# Mutating a nanobody against the phosphocarrier protein HPr

The target was HPr from Rhodospirillales, a small phosphocarrier protein. Its site combined helical residues, including Val26, Lys29, Glu73, Glu76, Ala77, Ile80 and Asn84, with the loop residues Tyr30, Lys31, Glu69, Asp70 and Asp87.

Target sequence: MTIKKELEIINQRGLHARAASKLVDVVKKYKSRVTVSKSGQKVTGNSILGLMMLAAGFGDKVIFEVTGEDEQESFEAIKILINNRFDEE

Starting nanobody: QVQLQESGGGLVQPGGSLRLSCAASGDVSNIKYMGWYRQSPGKQRELVATIYSDGMTLHVYSVKGRFTISRENAKNAWYLQMNSLKPEDTGVYYCHAYFRTGAHSWGQGTQVTVSS

Computed backbone of the complex, before any changes:
């Protein structure tokens, strides 16, 4: 089973080092594998540097693919973090 | 294997506060994360907040700033402090635990009603 959903980056600084670090922290809480895509580039969700390479900024759409026994919980946690603007403005 | 029991629900006016408690019995050493869920009338059960073993917390946007999940390791207890309650917060609140083994435990639920 795989969740494949698009989310919009809504924090002003986008997926910079701090936001990427927070995303990795959330991803690592779960057993599911996470792949993050933008504009044809795919990276693993557990790599800060990989996530930063996407250069995802405010307003950008990013695809999350989540696969594993806790994929629903993992995706919901990712969605919460993004919707809360990575706890920044 | 691990039993979860909620308490602290009730009837409260808009703007009021409640503190939900979840007591765990049994071996809690394998809990990977804990959460509070709620089920409003006519809706599916939804996540409200999660706390992880390292103390990190997440709160859904609709409760951020109003609800705070916390834990007290010495008592094997988890809490949801609910402030500035609104009618849309009405529902049955469930304590949830996820274990490193992949197992889930759920409490029986406690009713929260926010009404004039």
């Amino acid at each position: 089973m795989t969740i494949k959903k698009e989310l919009e980056i809504i924090n002003q600084r986008g997926l910079h080092a701090r936001a990427a670090s927070k995303l990795v922290d959330v991803v690592k809480k779960y057993k599911s594998r996470v792949t993050v895509s933008k504009s044809g580039q795919k990276v693993t969700g557990n790599s800060i540097l990989g996530l930063m390479m996407l250069a995802a900024g405010f307003g950008d759409k990013v695809i999350f693919e989540v696969t594993g026994e806790d994929e629903q919980e993992s995706f919901e946690a990712i969605k919460i973090l993004i919707n809360n603007r990575f706890d920044e403005e | 294997q691990v039993q979860l029991q909620e308490s602290g629900g009730g009837l409260v006016q808009p703007g009021g506060s409640l503190r939900l408690s979840c007591a765990a019995s049994g071996d809690v050493s394998n809990i990977k994360y804990m959460g509070w869920y709620r089920q409003s009338p006519g809706k599916q059960r939804e996540l409200v907040a999660t706390i992880y073993s390292d103390g990190m917390t997440l709160h859904v946007y609709s409760v951020k700033g109003r609800f705070t999940i916390s834990r007290e390791n010495a008592k094997n207890a988890w809490y949801l402090q609910m402030n500035s309650l609104k009618p849309e917060d009405t529902g049955v609140y469930y304590c949830h635990a996820y274990f490193r083994t992949g197992a889930h435990s759920w409490g029986q639920g406690t009713q929260v009603t926010v009404s004039s």

All structures and binding outcomes here were predicted by computation, not measured. Residues are numbered sequentially along each chain, not by an antibody convention. Each candidate was made from the best design so far, called the template, and compared with it.

## L58E

The nanobody's Leu58, in CDR2, lay against HPr's Ala77 and Ile80. With glutamate there, predicted affinity decreased sharply. No reliable binding arrangement emerged, plausibly because a carboxylate is costly to bury against nonpolar side chains.

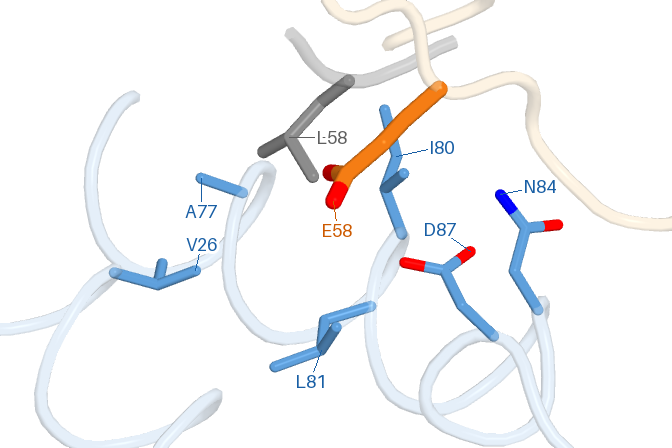
L58E, with the old side chain gray, the new one orange and target residues blue, including Val26, Ala77 and Ile80. Only one of the repeated predictions is pictured each time, with dashes for its possible hydrogen bonds; the description keeps to bonds found in a majority of the models.

## L58Y

Tyrosine next replaced the same leucine beside HPr's Ala77 and Ile80. The calculation strongly disfavored it and could not place the nanobody with confidence. A rigid ring may have been a poor fit for this patch.

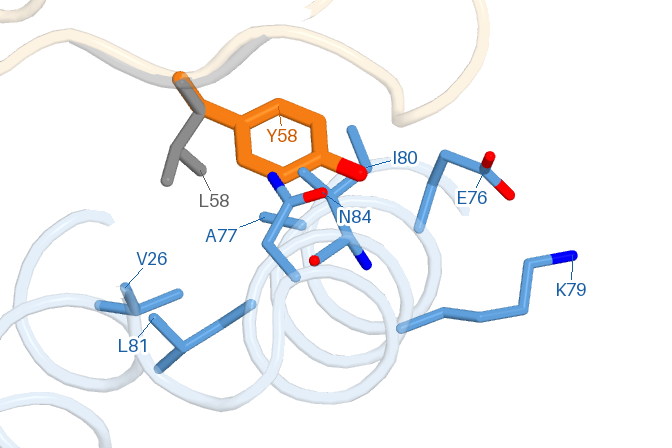
L58Y laid onto the template's pose, near target Ala77, Ile80 and Leu81.

## Y52V and T101I

Tyr52 in CDR2 rested on HPr's Lys29 and Tyr30 and hydrogen-bonded to the latter, while Thr101 in CDR3 only grazed the target's Lys31. Mutating them to valine and isoleucine was predicted to diminish binding greatly. The complex had no dependable geometry. Loss of the aromatic ring was a likely cause, though the mutations were not separated.

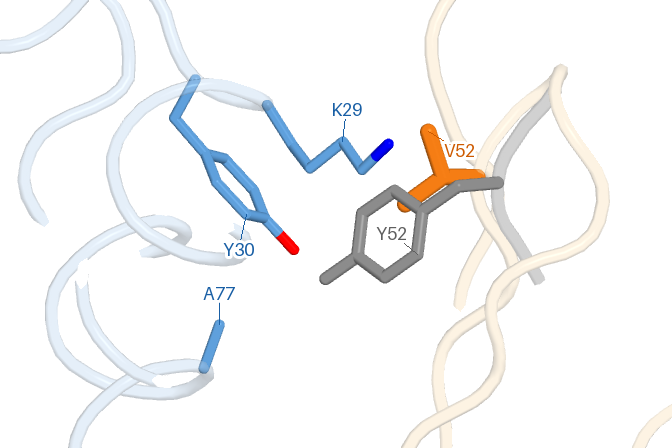
Y52V beside target Lys29, Tyr30 and Ala77.

## L58F

Phenylalanine took the place of Leu58, the neighbor of HPr's Ala77 and Ile80. The modelled interaction became much weaker, again with no trustworthy pose. Tyrosine's hydroxyl was therefore unlikely to have been its only problem, and hydrophobicity alone seemed insufficient here.

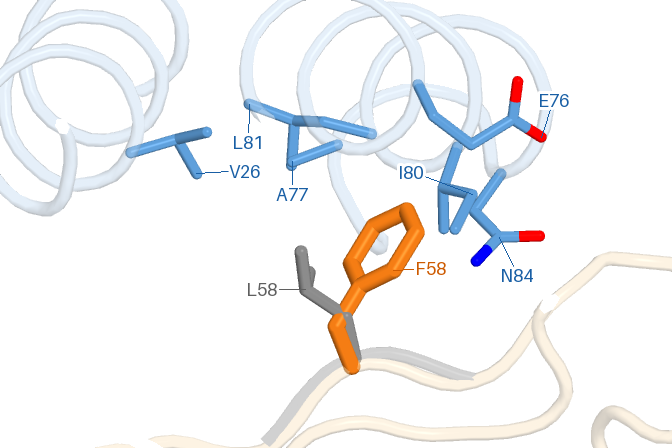
L58F laid onto the template's pose, near target Val26, Ala77 and Ile80.

## H104R

His104 in CDR3, which made only glancing contact with HPr's Glu73, became arginine. Predicted affinity increased, and this candidate became the template. Arg104 formed a salt bridge with Glu73 and a hydrogen bond to the backbone of the target's Glu69. Its length and positive charge probably suited this acidic region, outweighing lost packing between the nanobody's Lys64 and HPr's Asn84.

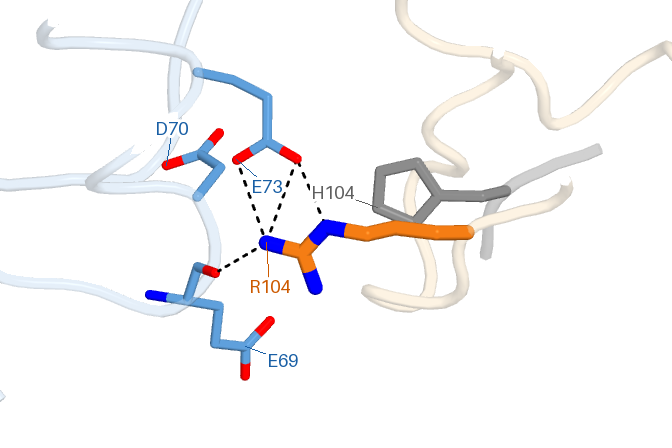
H104R with target Glu69, Asp70 and Glu73.

## G102N

Gly102 in CDR3 scarcely reached HPr's Lys31 and Glu69. Asparagine there was favored by the calculation and was carried forward. It packed against both residues and hydrogen-bonded to Lys31, while the nanobody's Lys32 came to rest on the target's Tyr30. A neutral amide, able to donate and accept hydrogen bonds, plausibly suited a spot between opposite charges.

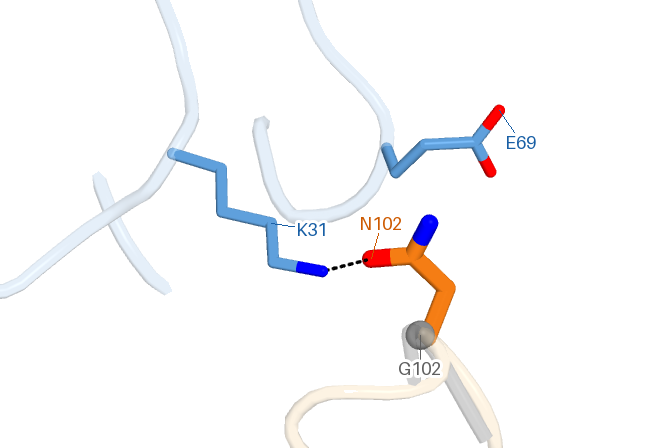
G102N with target Lys31 and Glu69.

## Y98E

Tyr98 in CDR3, which leaned on HPr's Asp70, was mutated to glutamate. The modelled interaction got weaker, and the template was kept. Glu98 sat close to the target's Glu73, and repulsion probably contributed. Surrounding contacts also changed: the nanobody's Lys32 gained a salt bridge to Asp70, while its Tyr33 lost a hydrogen bond to that residue.

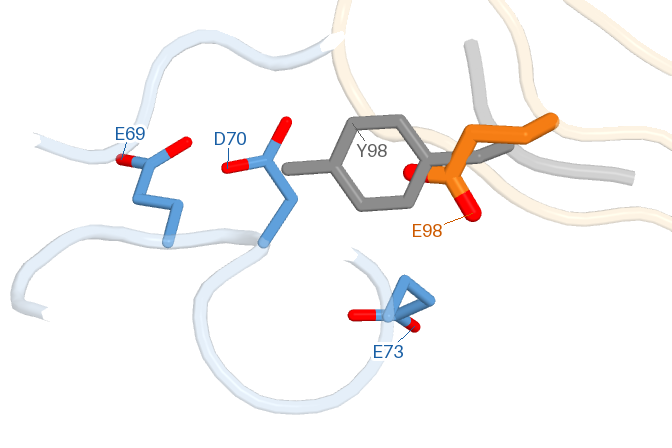
Y98E with target Glu69, Asp70 and Glu73.

## Y52Q and D54R

This candidate exchanged Tyr52, the partner of HPr's Lys29 and Tyr30, for glutamine, and Asp54, salt-bridged to Lys29, for arginine. Predicted affinity fell steeply.

The nanobody shifted on the target. Gln52 hydrogen-bonded to HPr's Tyr30, Glu76 and the Glu73 backbone. Arg54 reached Asp70 and the Lys29 backbone but lay near the like-charged Lys31. These new polar contacts apparently could not replace the original packing and salt bridge, although neither mutation could be blamed individually.

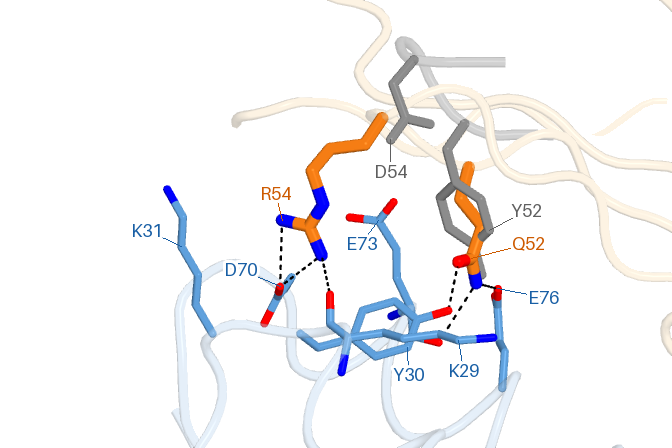
Y52Q and D54R, with the old binder laid onto the new pose, near target Lys29, Tyr30, Lys31, Asp70, Glu73 and Glu76.

## Y52W

Tryptophan replaced Tyr52 against HPr's Lys29 and Tyr30. The calculation disfavored it. Trp52 kept the packing and the hydrogen bond and also reached the target's Ala77, though the nanobody's Lys32 left Tyr30. The contacts did not clearly explain the decline, but the larger ring may have disturbed the fit.

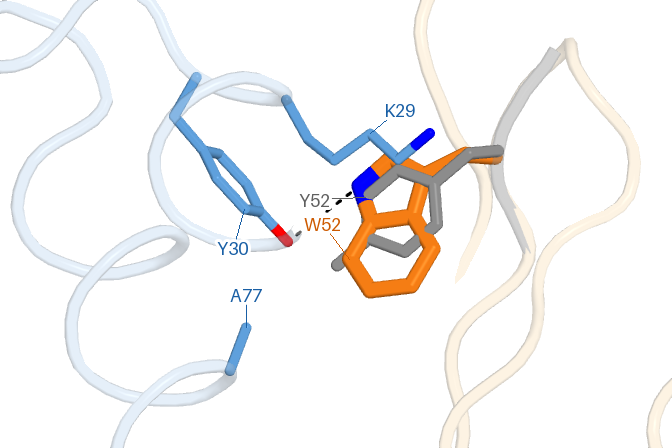
Y52W with target Lys29, Tyr30 and Ala77.

## K32Y and L58F

In the current template, Lys32 in CDR1 touched HPr's Tyr30, and Leu58 sat against Val26 and Ala77. Changing them to tyrosine and phenylalanine was predicted to diminish binding severely. Tyr32 lay on the target's Lys31, which Asn102 no longer packed against. Phe58 met Ala77, Ile80 and Leu81 but not Val26. The result agreed with the earlier L58F candidate, leaving the effect of K32Y unknown.

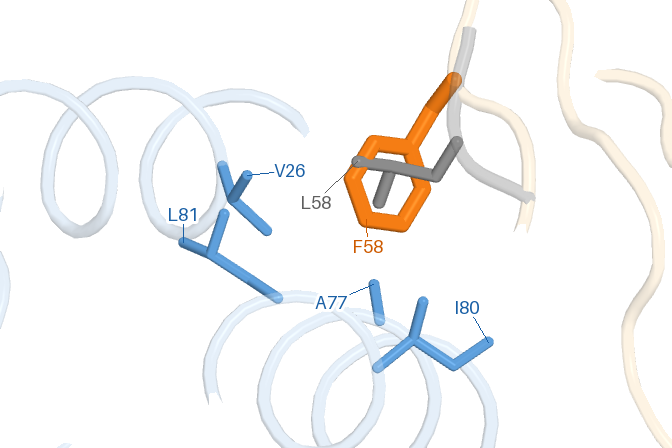
L58F with target Val26, Ala77, Ile80 and Leu81.

## Y52D

Aspartate was substituted for Tyr52, whose ring covered HPr's Lys29 and Tyr30. The modelled interaction weakened drastically, and no convincing complex formed. Despite the nearby lysine, a short acid presumably could not stand in for a broad packing surface.

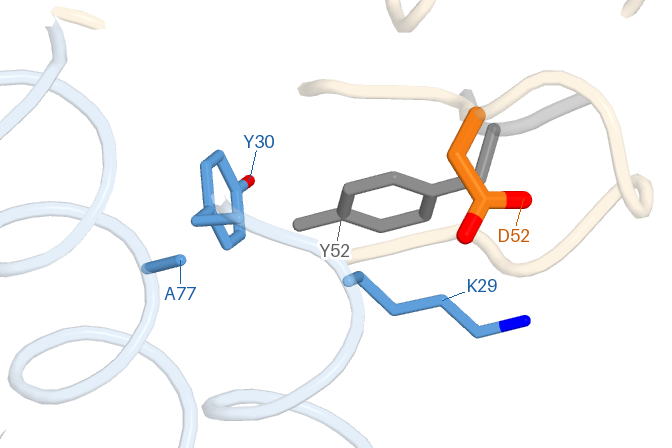
Y52D near target Lys29, Tyr30 and Ala77.

## Y33G

Tyr33 in CDR1 packed against HPr's Tyr30 and Glu73 and hydrogen-bonded to Asp70. Reducing it to glycine caused a large decrease in predicted affinity. Gly33 had no lasting contact with the target, and the nanobody's Lys32, Leu47 and His96 also lost packing, which new hydrogen bonds from CDR3 did not offset. The ring likely supported its neighbors as well as touching HPr itself.

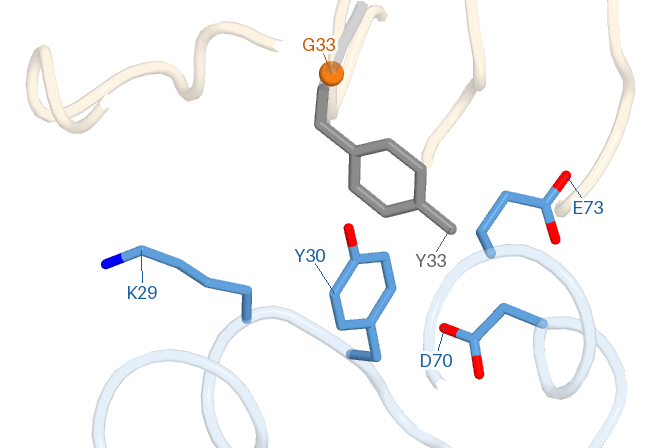
Y33G near target Lys29, Tyr30, Asp70 and Glu73.

## Y52F

Phenylalanine removed just the hydroxyl of Tyr52, the residue that packed on HPr's Lys29 and Tyr30 and hydrogen-bonded to the latter. Predicted affinity was essentially unchanged, and the template stayed. Phe52 kept the packing without the hydrogen bond, suggesting that the ring supplied most of this position's value.

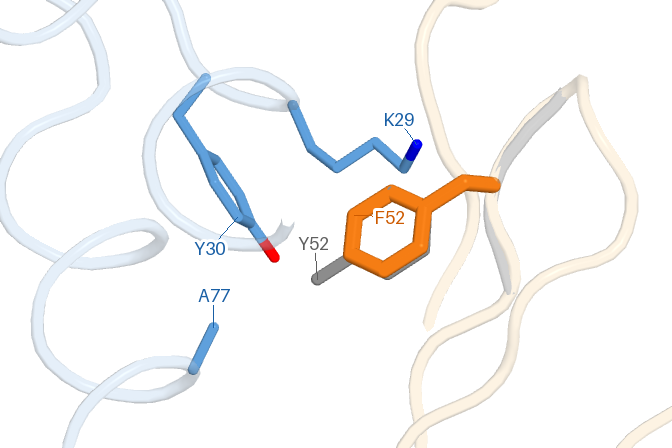
Y52F with target Lys29, Tyr30 and Ala77.

## L58V

Leu58, lying on HPr's Val26 and Ala77, was shortened to valine. This was heavily disfavored by the calculation. Val58 touched only the target's Ile80, and was probably too short to fill the space leucine had occupied.

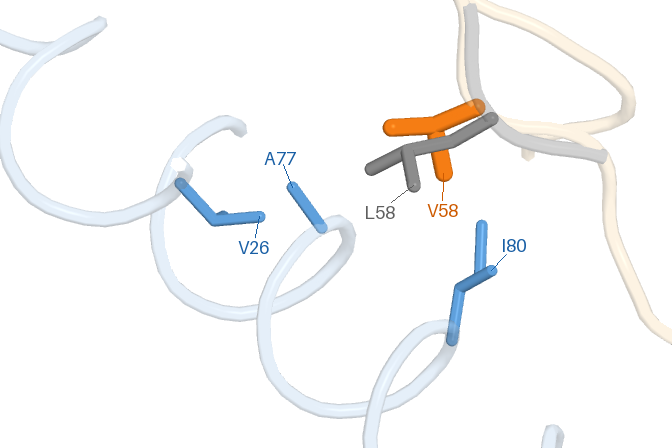
L58V with target Val26, Ala77 and Ile80.

## L58I and R104Y

Isoleucine replaced Leu58 at HPr's Val26 and Ala77, and tyrosine replaced Arg104, which bound Glu73 and the Glu69 backbone. The modelled interaction got far weaker. Ile58 contacted the target's Ala77 and Ile80 but missed Val26, while Tyr104 found no stable partner. Either the altered branching or the lost salt bridge could have been responsible, or both.

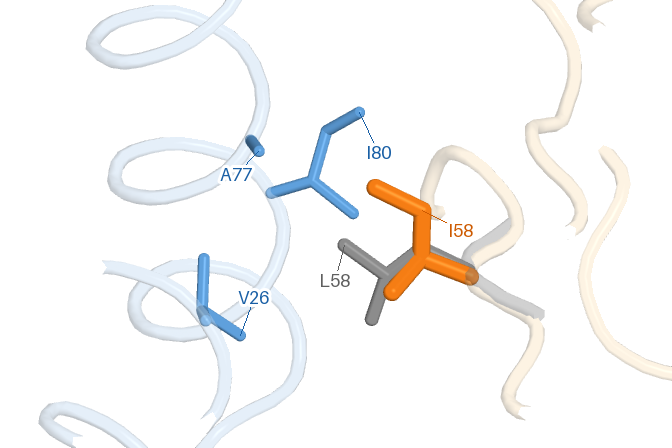
L58I with target Val26, Ala77 and Ile80.

## H96R and Y98F

In CDR3, His96 rested against HPr's Glu73 and Tyr98 against Asp70. Mutating them to arginine and phenylalanine was predicted to boost binding, and both were carried forward.

Arg96 formed a salt bridge with Glu73, and Phe98 packed on that same residue. The nanobody's Leu58 added contact with Ile80 and its Asn102 hydrogen-bonded to Glu69, while its Tyr33 gave up Asp70 and Glu73. More positive charge facing the acidic region was a plausible benefit, but neither mutation was tested alone.

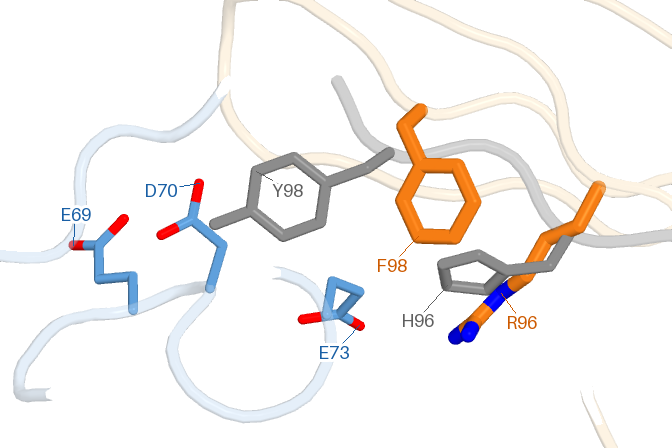
H96R and Y98F with target Glu69, Asp70 and Glu73.

## The final design

The best design overall carried H96R, Y98F, G102N and H104R, all in CDR3. Its predicted binding was far stronger than that of the starting nanobody, and its interface was modelled with confidence.

Final nanobody: QVQLQESGGGLVQPGGSLRLSCAASGDVSNIKYMGWYRQSPGKQRELVATIYSDGMTLHVYSVKGRFTISRENAKNAWYLQMNSLKPEDTGVYYCRAFFRTNARSWGQGTQVTVSS

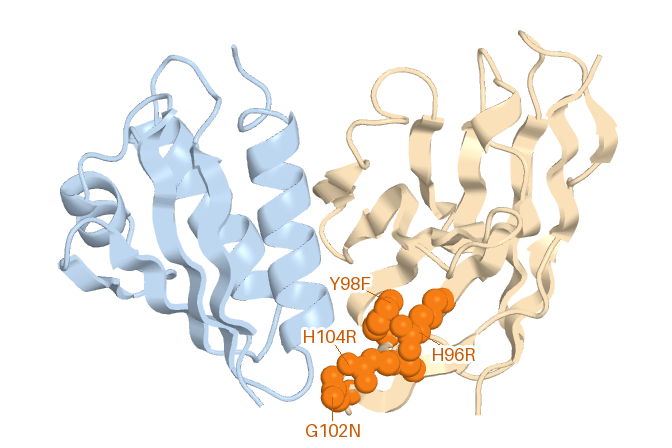
The whole final complex, with the target pale blue, the binder pale orange and side chains that differ from the start as orange spheres.

## What HPr wants from a binder

At the nonpolar patch of HPr's Val26, Ala77 and Ile80, the predictions favored leucine at nanobody position 58. Every candidate with an acidic, aromatic or beta-branched replacement fared much worse, so shape appeared to matter as well as hydrophobicity.

Around the target's Lys29 and Tyr30, they favored keeping Tyr33 and a single aromatic ring, tyrosine or phenylalanine, at position 52. Tryptophan was less suitable, and candidates lacking a ring at either position were strongly disfavored. The final model also retained the nanobody's Asp54 paired with Lys29, its Leu47 and Val60 on Ile80, and its Lys64 paired with Asp87, though none was tested alone.

Facing HPr's acidic Glu69, Asp70 and Glu73, the predictions favored arginine at 104, asparagine at 102, and arginine at 96 together with phenylalanine at 98. They argued against an acid at 98, and against trading well-fitted packing for extra polar contacts.